The target was a bacterial pyridoxal phosphate homeostasis protein, and the binder was a 125-residue nanobody. The site spanned strands, loops and neighbouring helices, mixing charged side chains with nonpolar patches and exposed backbone.

Target sequence: MNETFEQRLERVEQRIAKACQNAGRSREEVRLLAVSKTKPPEAVREAAGCGLRLFGENRVQEAQSKIPLCPPGLEWHLIGHLQTNKAKIAARFFQMVHSVDSLKLLEALDSHAGTTLPVLLQVNVSGEAAKFGMKPDEVAGVIETANRLQKCEVHGLMTIPPFSPDPEKTRVHFRALRELRDRLQQETATPLPELSMGMSHDLEVAIEEGSTWVRIGTDLFGSRN

Starting nanobody: QVQLVESGGGLVQAGGSLRLSCAASGRTFSTYTMGWFRQAPGKEREFVAAISYFRDRTYYADSVKGRFTISRDNAKNTVYLQMNSLKPEDTAVYYCAARRLGLRGYPTVLAYDYWGQGTQVTVSS

The two are predicted to dock like this:
Amino acid sequence: MNETFEQRLERVEQRIAKACQNAGRSREEVRLLAVSKTKPPEAVREAAGCGLRLFGENRVQEAQSKIPLCPPGLEWHLIGHLQTNKAKIAARFFQMVHSVDSLKLLEALDSHAGTTLPVLLQVNVSGEAAKFGMKPDEVAGVIETANRLQKCEVHGLMTIPPFSPDPEKTRVHFRALRELRDRLQQETATPLPELSMGMSHDLEVAIEEGSTWVRIGTDLFGSRN
Amino acid sequence: QVQLVESGGGLVQAGGSLRLSCAASGRTFSTYTMGWFRQAPGKEREFVAAISYFRDRTYYADSVKGRFTISRDNAKNTVYLQMNSLKPEDTAVYYCAARRLGLRGYPTVLAYDYWGQGTQVTVSS
């Protein structure tokens, strides 16, 4: 059965709404970020026609070529790894960067941003060999430095845990990120309202553990278009 | 949905002051970035001020810096615009606007999801 984008969106929205209800949270606490990596501008236009305005991209070069061909007024977030030498381009095209994983990158974004740039700090909460994200014990120092920067604002944390076919196995990582956020707020006297965690497979678990951004790709756009 | 209702507009002499209010209905107001925009006859809607949900950081158009102050009262779900030292060029319909989370693009009309119907401010010389 070939589904329309609108039908896929409705199903995703119902999952989010139900997860919020089950967790005693209002739907407005959770934002859906439509992950449009590898999708052409036509797919973005279709999504925007269904009311979506928040899009996530993994790669600066793809975004740089794609965004000018998309409708105006969309909000673009970078959620993939960002090399420091691409910070200038990223600061130009994105309204938020979720994937800041070093102080050096944060400072590069700050120096190139023309206006205020919200960011999230990507944290490796799993401790696995993968090197994506800061170590938890590094984060307080980065926040303290960020509080002195002129353009970049640290609004919270992000994590991408290892994939598990059982979403309940990711719960421990989402909880760890939320608990780290709570401790850091006290330690640094800095509000950190955002938690970017949860994707198509595990969004319910992420919402139960306090996610404020869920990043949804395939369940919205399909696996191939 | 969020409904926004502006009040406090009116006629004032140059050099005078007005305080605009924008009451928001229903939703968790504290998670919204709030903005004020204005539109003079024959002109496009332009940014005046914004207050971020994040640390209540404030932002102003250059033309109003030092004269206007935006503030919010989360307990009353209300945002204010205190306008001092008013000039005839401040004459416009003033609109309250809201967006949930996300801060970049706050001077851009398209960045805001919800809008009030506006309140008229007229500054006579």

All structures and effects described here came from structure prediction, and binding was never measured. Residues were numbered sequentially along each chain, without an antibody numbering scheme. Each candidate carried mutations in the nanobody and was compared with the baseline, the best design up to that point.

## Candidate 1

Glutamate in place of Tyr53 was predicted to be strongly deleterious. This CDR2 tyrosine had rested against target Pro193 and hydrogen-bonded to target Glu194, and without it the model found no reliable binding position. Losing the ring and putting a negative charge near Glu194 probably both hurt.

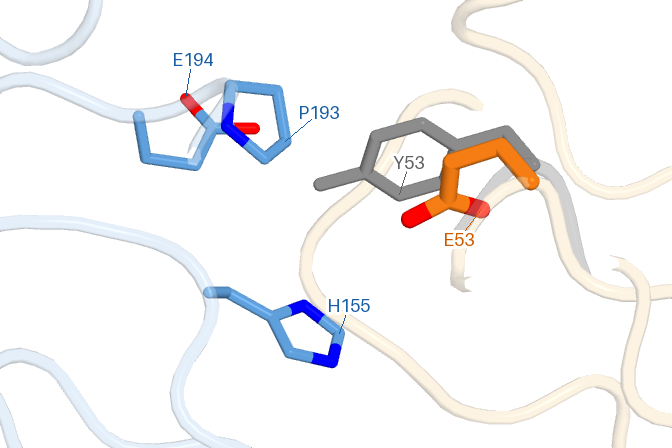
Glutamate in place of Tyr53 near target His155, Pro193 and Glu194, with the old side chain gray, the new one orange and target residues blue. In every panel, a dashed line is a polar contact in that particular model; some don't hold up in repeat predictions, and the text doesn't count them.

## Candidate 2

With glutamine in place of Arg27 and serine in place of Phe54, the design ranked far worse. In CDR1, Arg27 had lain against target Glu28, while Phe54 in CDR2 had covered target Glu153, Val154 and His155. The mutant's placement was uncertain. Serine offers little of a ring's surface, although either mutation could have been responsible.

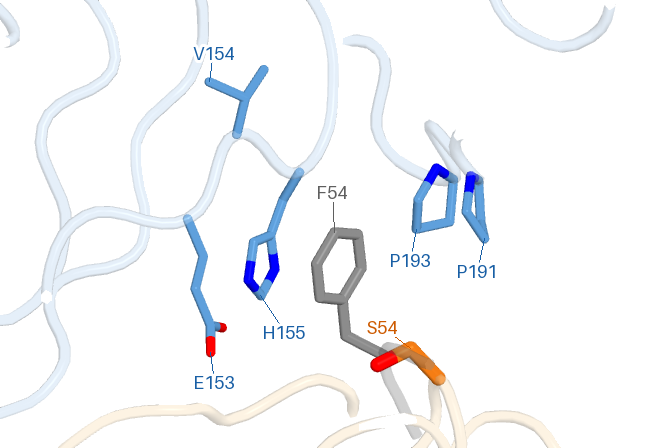
Serine in place of Phe54, overlaid on the earlier pose beside target Glu153, Val154 and His155.

## Candidate 3

Threonine in place of Phe54, together with aspartate in place of Leu101, was predicted to be highly deleterious. Leu101 in CDR3 had only grazed target Arg31. No dependable complex emerged. Stripping the Phe54 ring from the target's Glu153–His155 stretch again was a plausible cause, as was adding an acid near target Glu194.

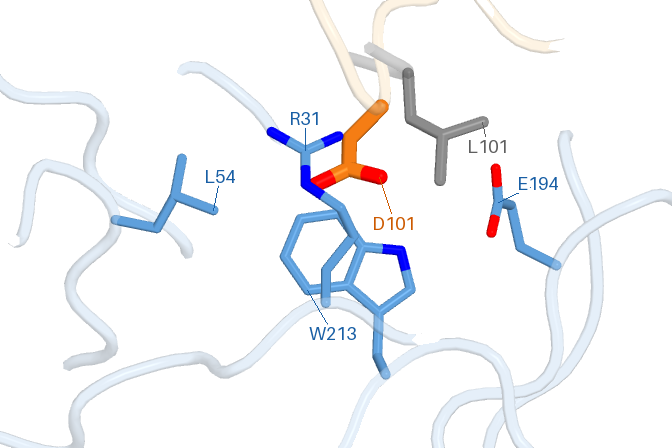
Aspartate in place of Leu101, overlaid on the earlier pose near target Arg31, Glu194 and Trp213.

## Candidate 4

Arginine in place of Tyr53 and tyrosine in place of Leu101 ranked much worse. The model could not settle on an arrangement of the two chains. Arginine might have complemented target Glu194, but it lacked the ring that had met Pro193. Tyrosine may also have been too bulky where leucine had brushed target Arg31.

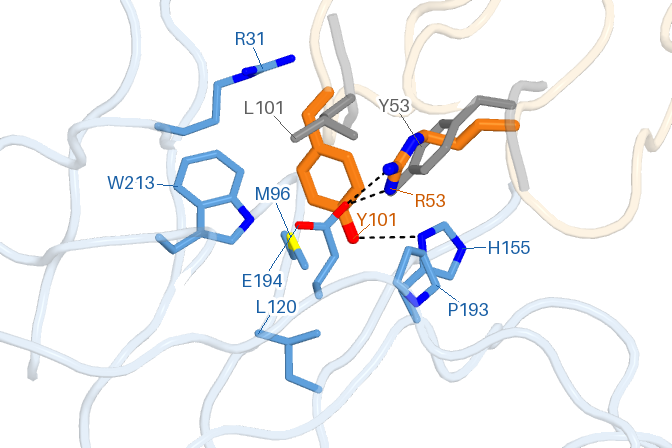
Arginine in place of Tyr53 and tyrosine in place of Leu101, with target Arg31, His155, Pro193 and Glu194.

## Candidate 5

Glycine in place of Arg100 and threonine in place of Leu103, both in CDR3, were predicted to be deleterious. Arg100 had hydrogen-bonded to the backbone of target Glu28 and Glu29 and lain along Arg31, despite their like charges. Leu103 had merely skimmed target Pro118. The docking became uncertain, more plausibly through loss of the better-connected arginine.

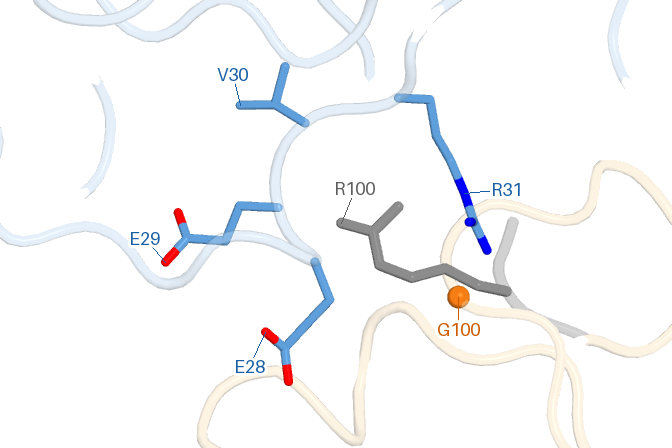
Glycine in place of Arg100 beside target Glu28, Glu29, Val30 and Arg31.

## Candidate 6

Tryptophan in place of Tyr106 and glutamate in place of Val109 ranked better, and this design became the baseline. Neither CDR3 position held a steady contact with the target before or after. Elsewhere, binder Arg55 settled against target Asn147, Tyr59 against Thr116 and Leu101 against Pro193, while Arg100 stopped leaning on Arg31. The benefit may have come indirectly through loop shape, and it could not be assigned to either mutation.

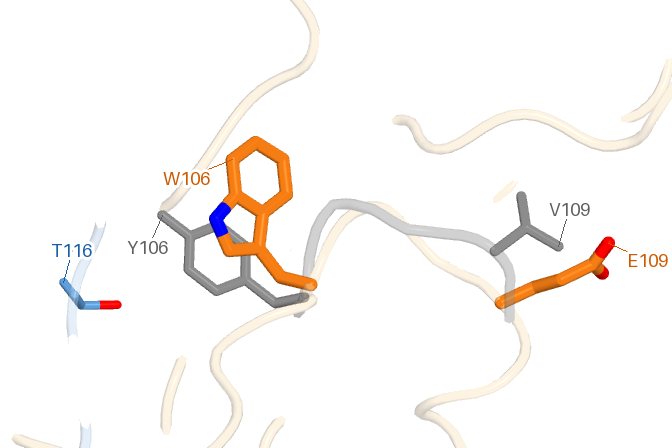
Tryptophan in place of Tyr106 and glutamate in place of Val109, with target Thr116.

## Candidate 7

Isoleucine in place of Arg55 and tyrosine in place of Arg104 were predicted to be severely deleterious. In CDR2, Arg55 had hydrogen-bonded to target Asn147, including its backbone. In CDR3, Arg104 had bonded to target Thr115 and the backbone of Ala91, Phe94 and Thr116. No reliable pose remained. Arginine can donate hydrogen bonds in several directions, which neither replacement could reproduce.

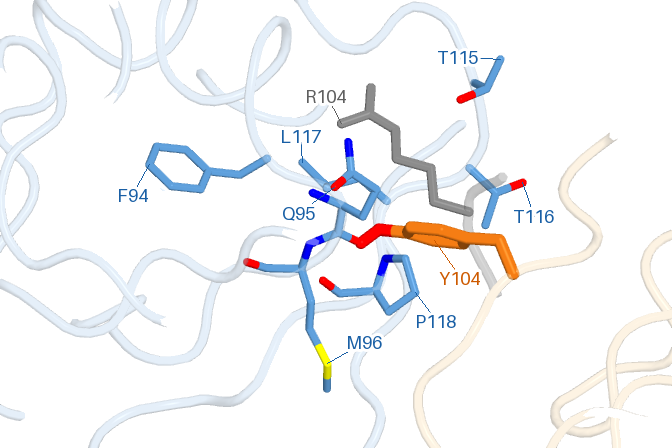
Tyrosine in place of Arg104 among target Phe94, Gln95, Thr115, Thr116 and Leu117.

## Candidate 8

Alanine in place of Tyr32 ranked far worse. The CDR1 tyrosine had hydrogen-bonded to target Glu28, whereas alanine made no lasting contact. Binder Arg100 also lost its backbone hydrogen bond to target Arg31, and Leu101 left target Pro193. The tyrosine therefore seemed to support CDR3 as well as supplying its own bond.

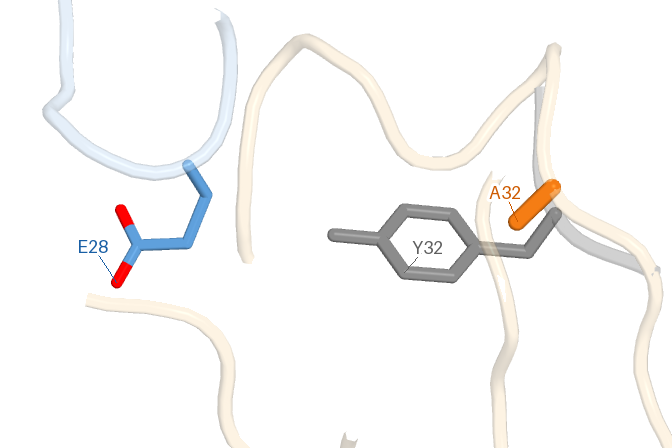
Alanine in place of Tyr32 near target Glu28.

## Candidate 9

Glycine in place of Leu101 was predicted to be strongly beneficial and was carried forward. Leucine had pressed against target Pro193 and Glu194, while glycine made only glancing contact with Arg31 and Glu194. The contacts alone did not explain the gain. Glycine may have relieved crowding or allowed a better backbone turn, consistent with the poor showing of the pairs containing aspartate or tyrosine here.

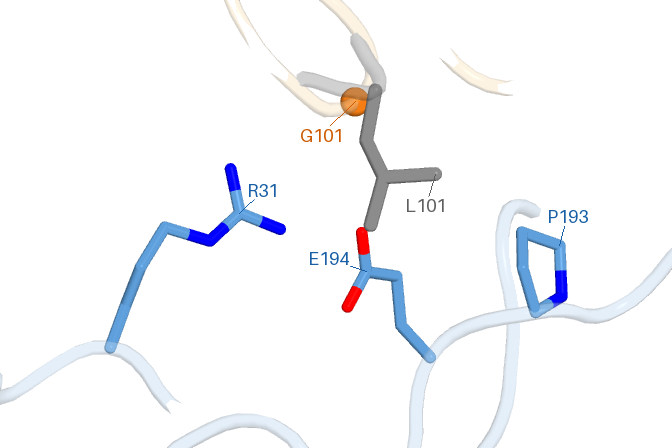
Glycine in place of Leu101 beside target Arg31, Pro193 and Glu194.

## Candidate 10

A design with histidine in place of both Arg99 and Gly101 ranked far below the new baseline. Arg99 in CDR3 had formed a salt bridge with target Glu75, despite lying near the positive Arg31. The model no longer placed the nanobody with any certainty. Histidine, shorter and mostly uncharged, probably could not sustain that bridge, and it also returned bulk to position 101.

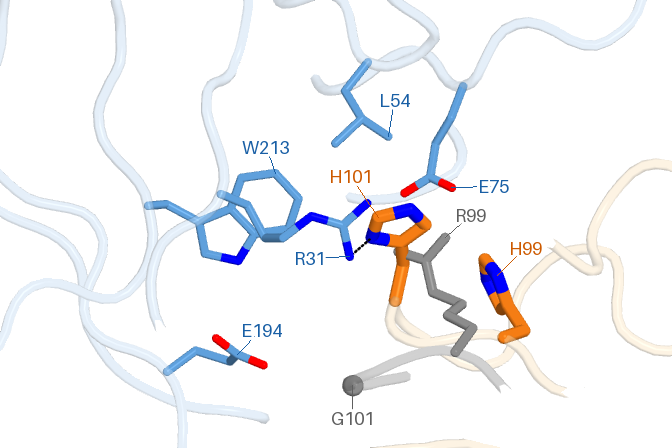
Histidine in place of Arg99 and Gly101, with target Arg31, Glu75 and Glu194.

## Candidate 11

Tryptophan in place of Arg57 and alanine in place of Arg104 were predicted to be very deleterious. Arg57 in CDR2 had touched target Thr116 and formed a salt bridge with Glu153. Arg104 had lain against target Gln95, Leu117 and Pro118, with hydrogen bonds that now extended to the Ala113 backbone. Neither replacement offered the same charge or bonding, and no convincing complex formed. Their separate costs were unknown.

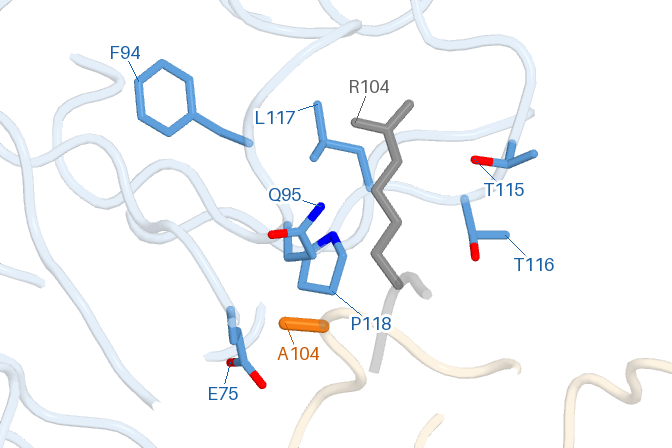
Alanine in place of Arg104, overlaid on the earlier pose near target Phe94, Gln95 and Thr115 through Pro118.

## Candidate 12

Threonine in place of Arg55 and leucine in place of Tyr59 ranked much worse. Arg55 had gripped target Asn147, and Tyr59, at the edge of CDR2, had hydrogen-bonded to target Thr116. The binding position was left unresolved. Threonine was probably too short to reach Asn147, and leucine had no hydroxyl to offer Thr116.

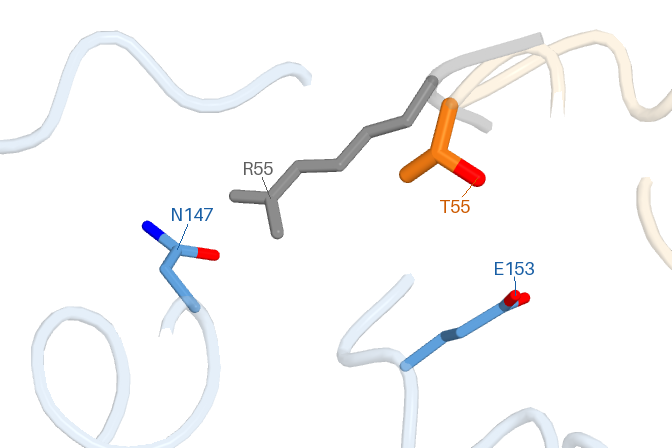
Threonine in place of Arg55, overlaid on the earlier pose near target Asn147 and Glu153.

## Candidate 13

Tryptophan in place of Arg100 was predicted to be strongly deleterious. The ring lay across target Glu28, Glu29 and Arg31, and the backbone bond to Arg31 survived, but the hydrogen bond to the Glu29 backbone disappeared. Binder Arg55 also lost its bond to the target Asn147 backbone, although Phe54 reached target Pro191. Arginine's polar tip apparently mattered more than added packing or relief of the like-charge pairing with Arg31.

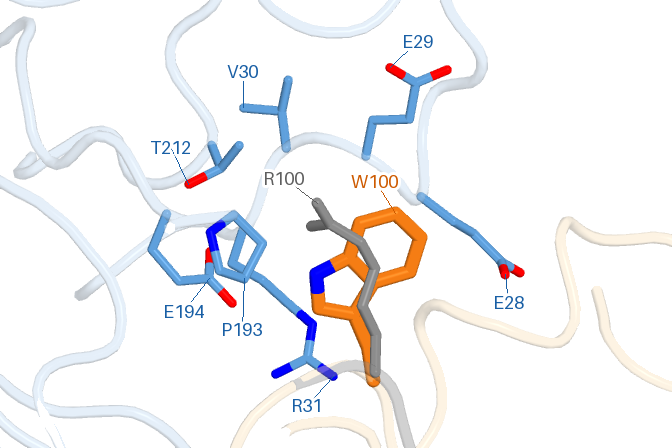
Tryptophan in place of Arg100 beside target Glu28, Glu29, Arg31 and Glu194.

## Candidate 14

Tyrosine in place of Trp106 and asparagine in place of Thr108 ranked better, giving a new baseline that retained Gly101 and Glu109. Position 106, restored to its starting residue, still had no steady target contact. Asn108, also in CDR3, only brushed target Gly73, as threonine had. Binder Arg104 lost its packing against target Pro118. These contacts offered no clear explanation for the gain.

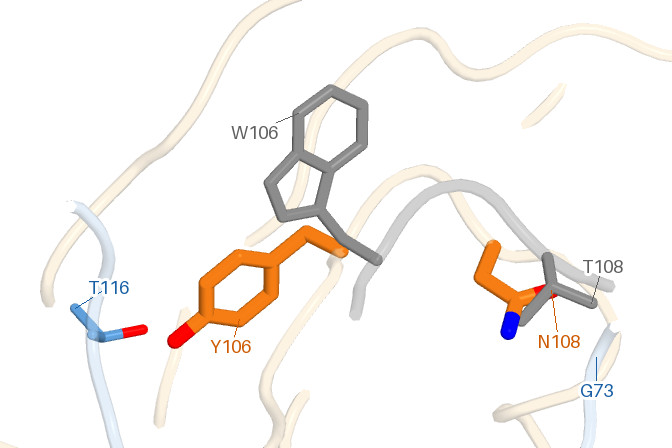
Tyrosine in place of Trp106 and asparagine in place of Thr108, with target Gly73 and Thr116.

## Candidate 15

Lysine in place of Tyr53 and proline in place of Ala111 were predicted to be highly deleterious. Tyr53 had been hydrogen-bonding to target His155 and resting against it and Pro193, while Ala111 in CDR3 scarcely met target Arg53. The model gave no trustworthy pose. Lysine's poor showing fitted a need for the ring, though proline could also have distorted CDR3.

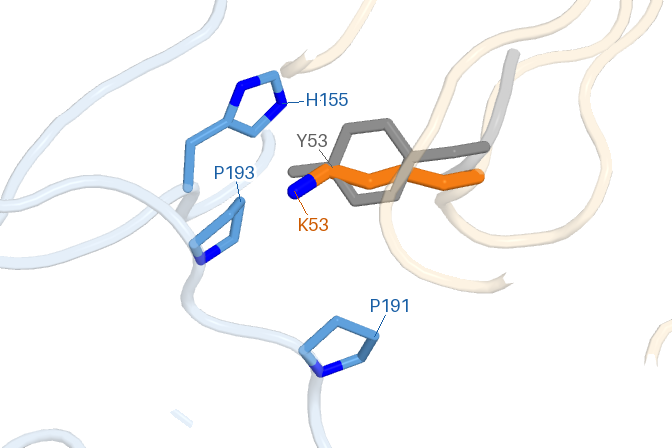
Lysine in place of Tyr53 near target His155, Pro191 and Pro193.

## Candidate 16

Threonine in place of Gly102 and phenylalanine in place of Leu103 ranked worse. Threonine packed against target Pro118 and His155, which glycine had only grazed, and phenylalanine remained as marginal to Pro118 as leucine. Binder Tyr53 gained contact with target Pro191, Leu110 with target Arg53, and Arg104 with the target Thr115 backbone. These additions did not explain the decline, which may have reflected strain in CDR3.

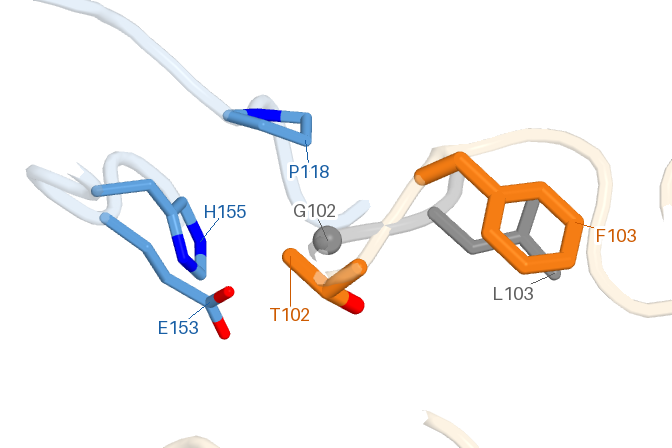
Threonine in place of Gly102 and phenylalanine in place of Leu103, with target Pro118, Glu153 and His155.

## Candidate 17

Tryptophan in place of Phe54 and lysine in place of Arg99 were predicted to be neutral, so the baseline stood. Tryptophan kept the contacts with target Glu153 and His155 and added packing and backbone hydrogen bonds at Val154 and Pro191. Lysine preserved the salt bridge to target Glu75. Among other shifts, binder Tyr53 bonded to target Glu194, but Arg55 lost part of its hold on Asn147 and binder Thr31 left Pro193. Gains and losses may have cancelled.

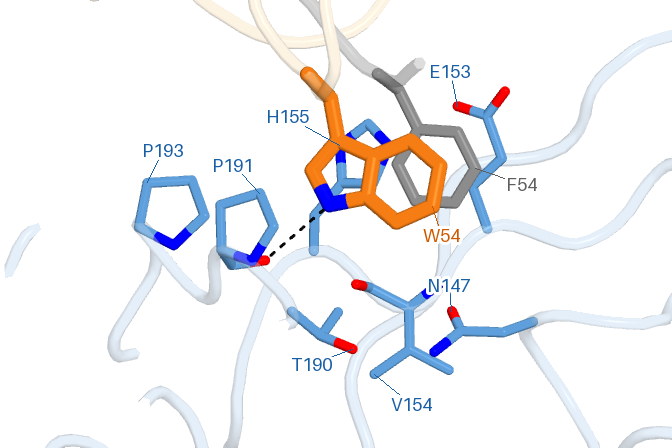
Tryptophan in place of Phe54 beside target Glu153, Val154, His155 and Pro191.

## The final design

Candidate 14 was the best overall and ranked far better than the start, with a confidently predicted interface. It carried glycine in place of Leu101, asparagine in place of Thr108 and glutamate in place of Val109.

Final nanobody: QVQLVESGGGLVQAGGSLRLSCAASGRTFSTYTMGWFRQAPGKEREFVAAISYFRDRTYYADSVKGRFTISRDNAKNTVYLQMNSLKPEDTAVYYCAARRGGLRGYPNELAYDYWGQGTQVTVSS

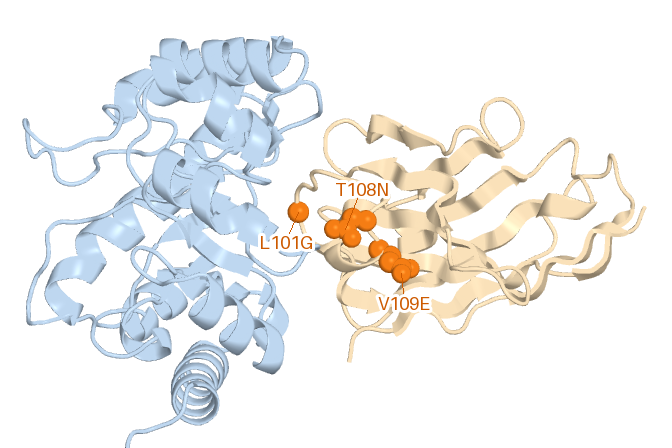
The final complex, with the target pale blue, the binder pale orange and side chains that differ from the start as orange spheres.

## What the predictions favored

The predictions favored aromatic residues at binder positions 53 and 54, against target His155, Pro193 and Glu153, and tyrosine at 32, near target Glu28. Arginine at 100 suited the backbone around target Glu29 and, in the final design, formed a salt bridge with Glu194.

Other positions were changed only in pairs, so their roles were less certain. Binder Arg104 bonded to target backbone around Phe94 and Thr116, and Arg55 held target Asn147. Positive side chains at 27, 57 and 99 met target Glu28, Glu153 and Glu75, respectively, with lysine apparently tolerated at 99.

Within CDR3, the predictions favored glycine at 101, while the other gains came from positions with little target contact. They argued against charged replacements for Tyr53, small residues at 32 or 54, bulk at 101, and trading hydrogen-bonding arginines for hydrophobic surface.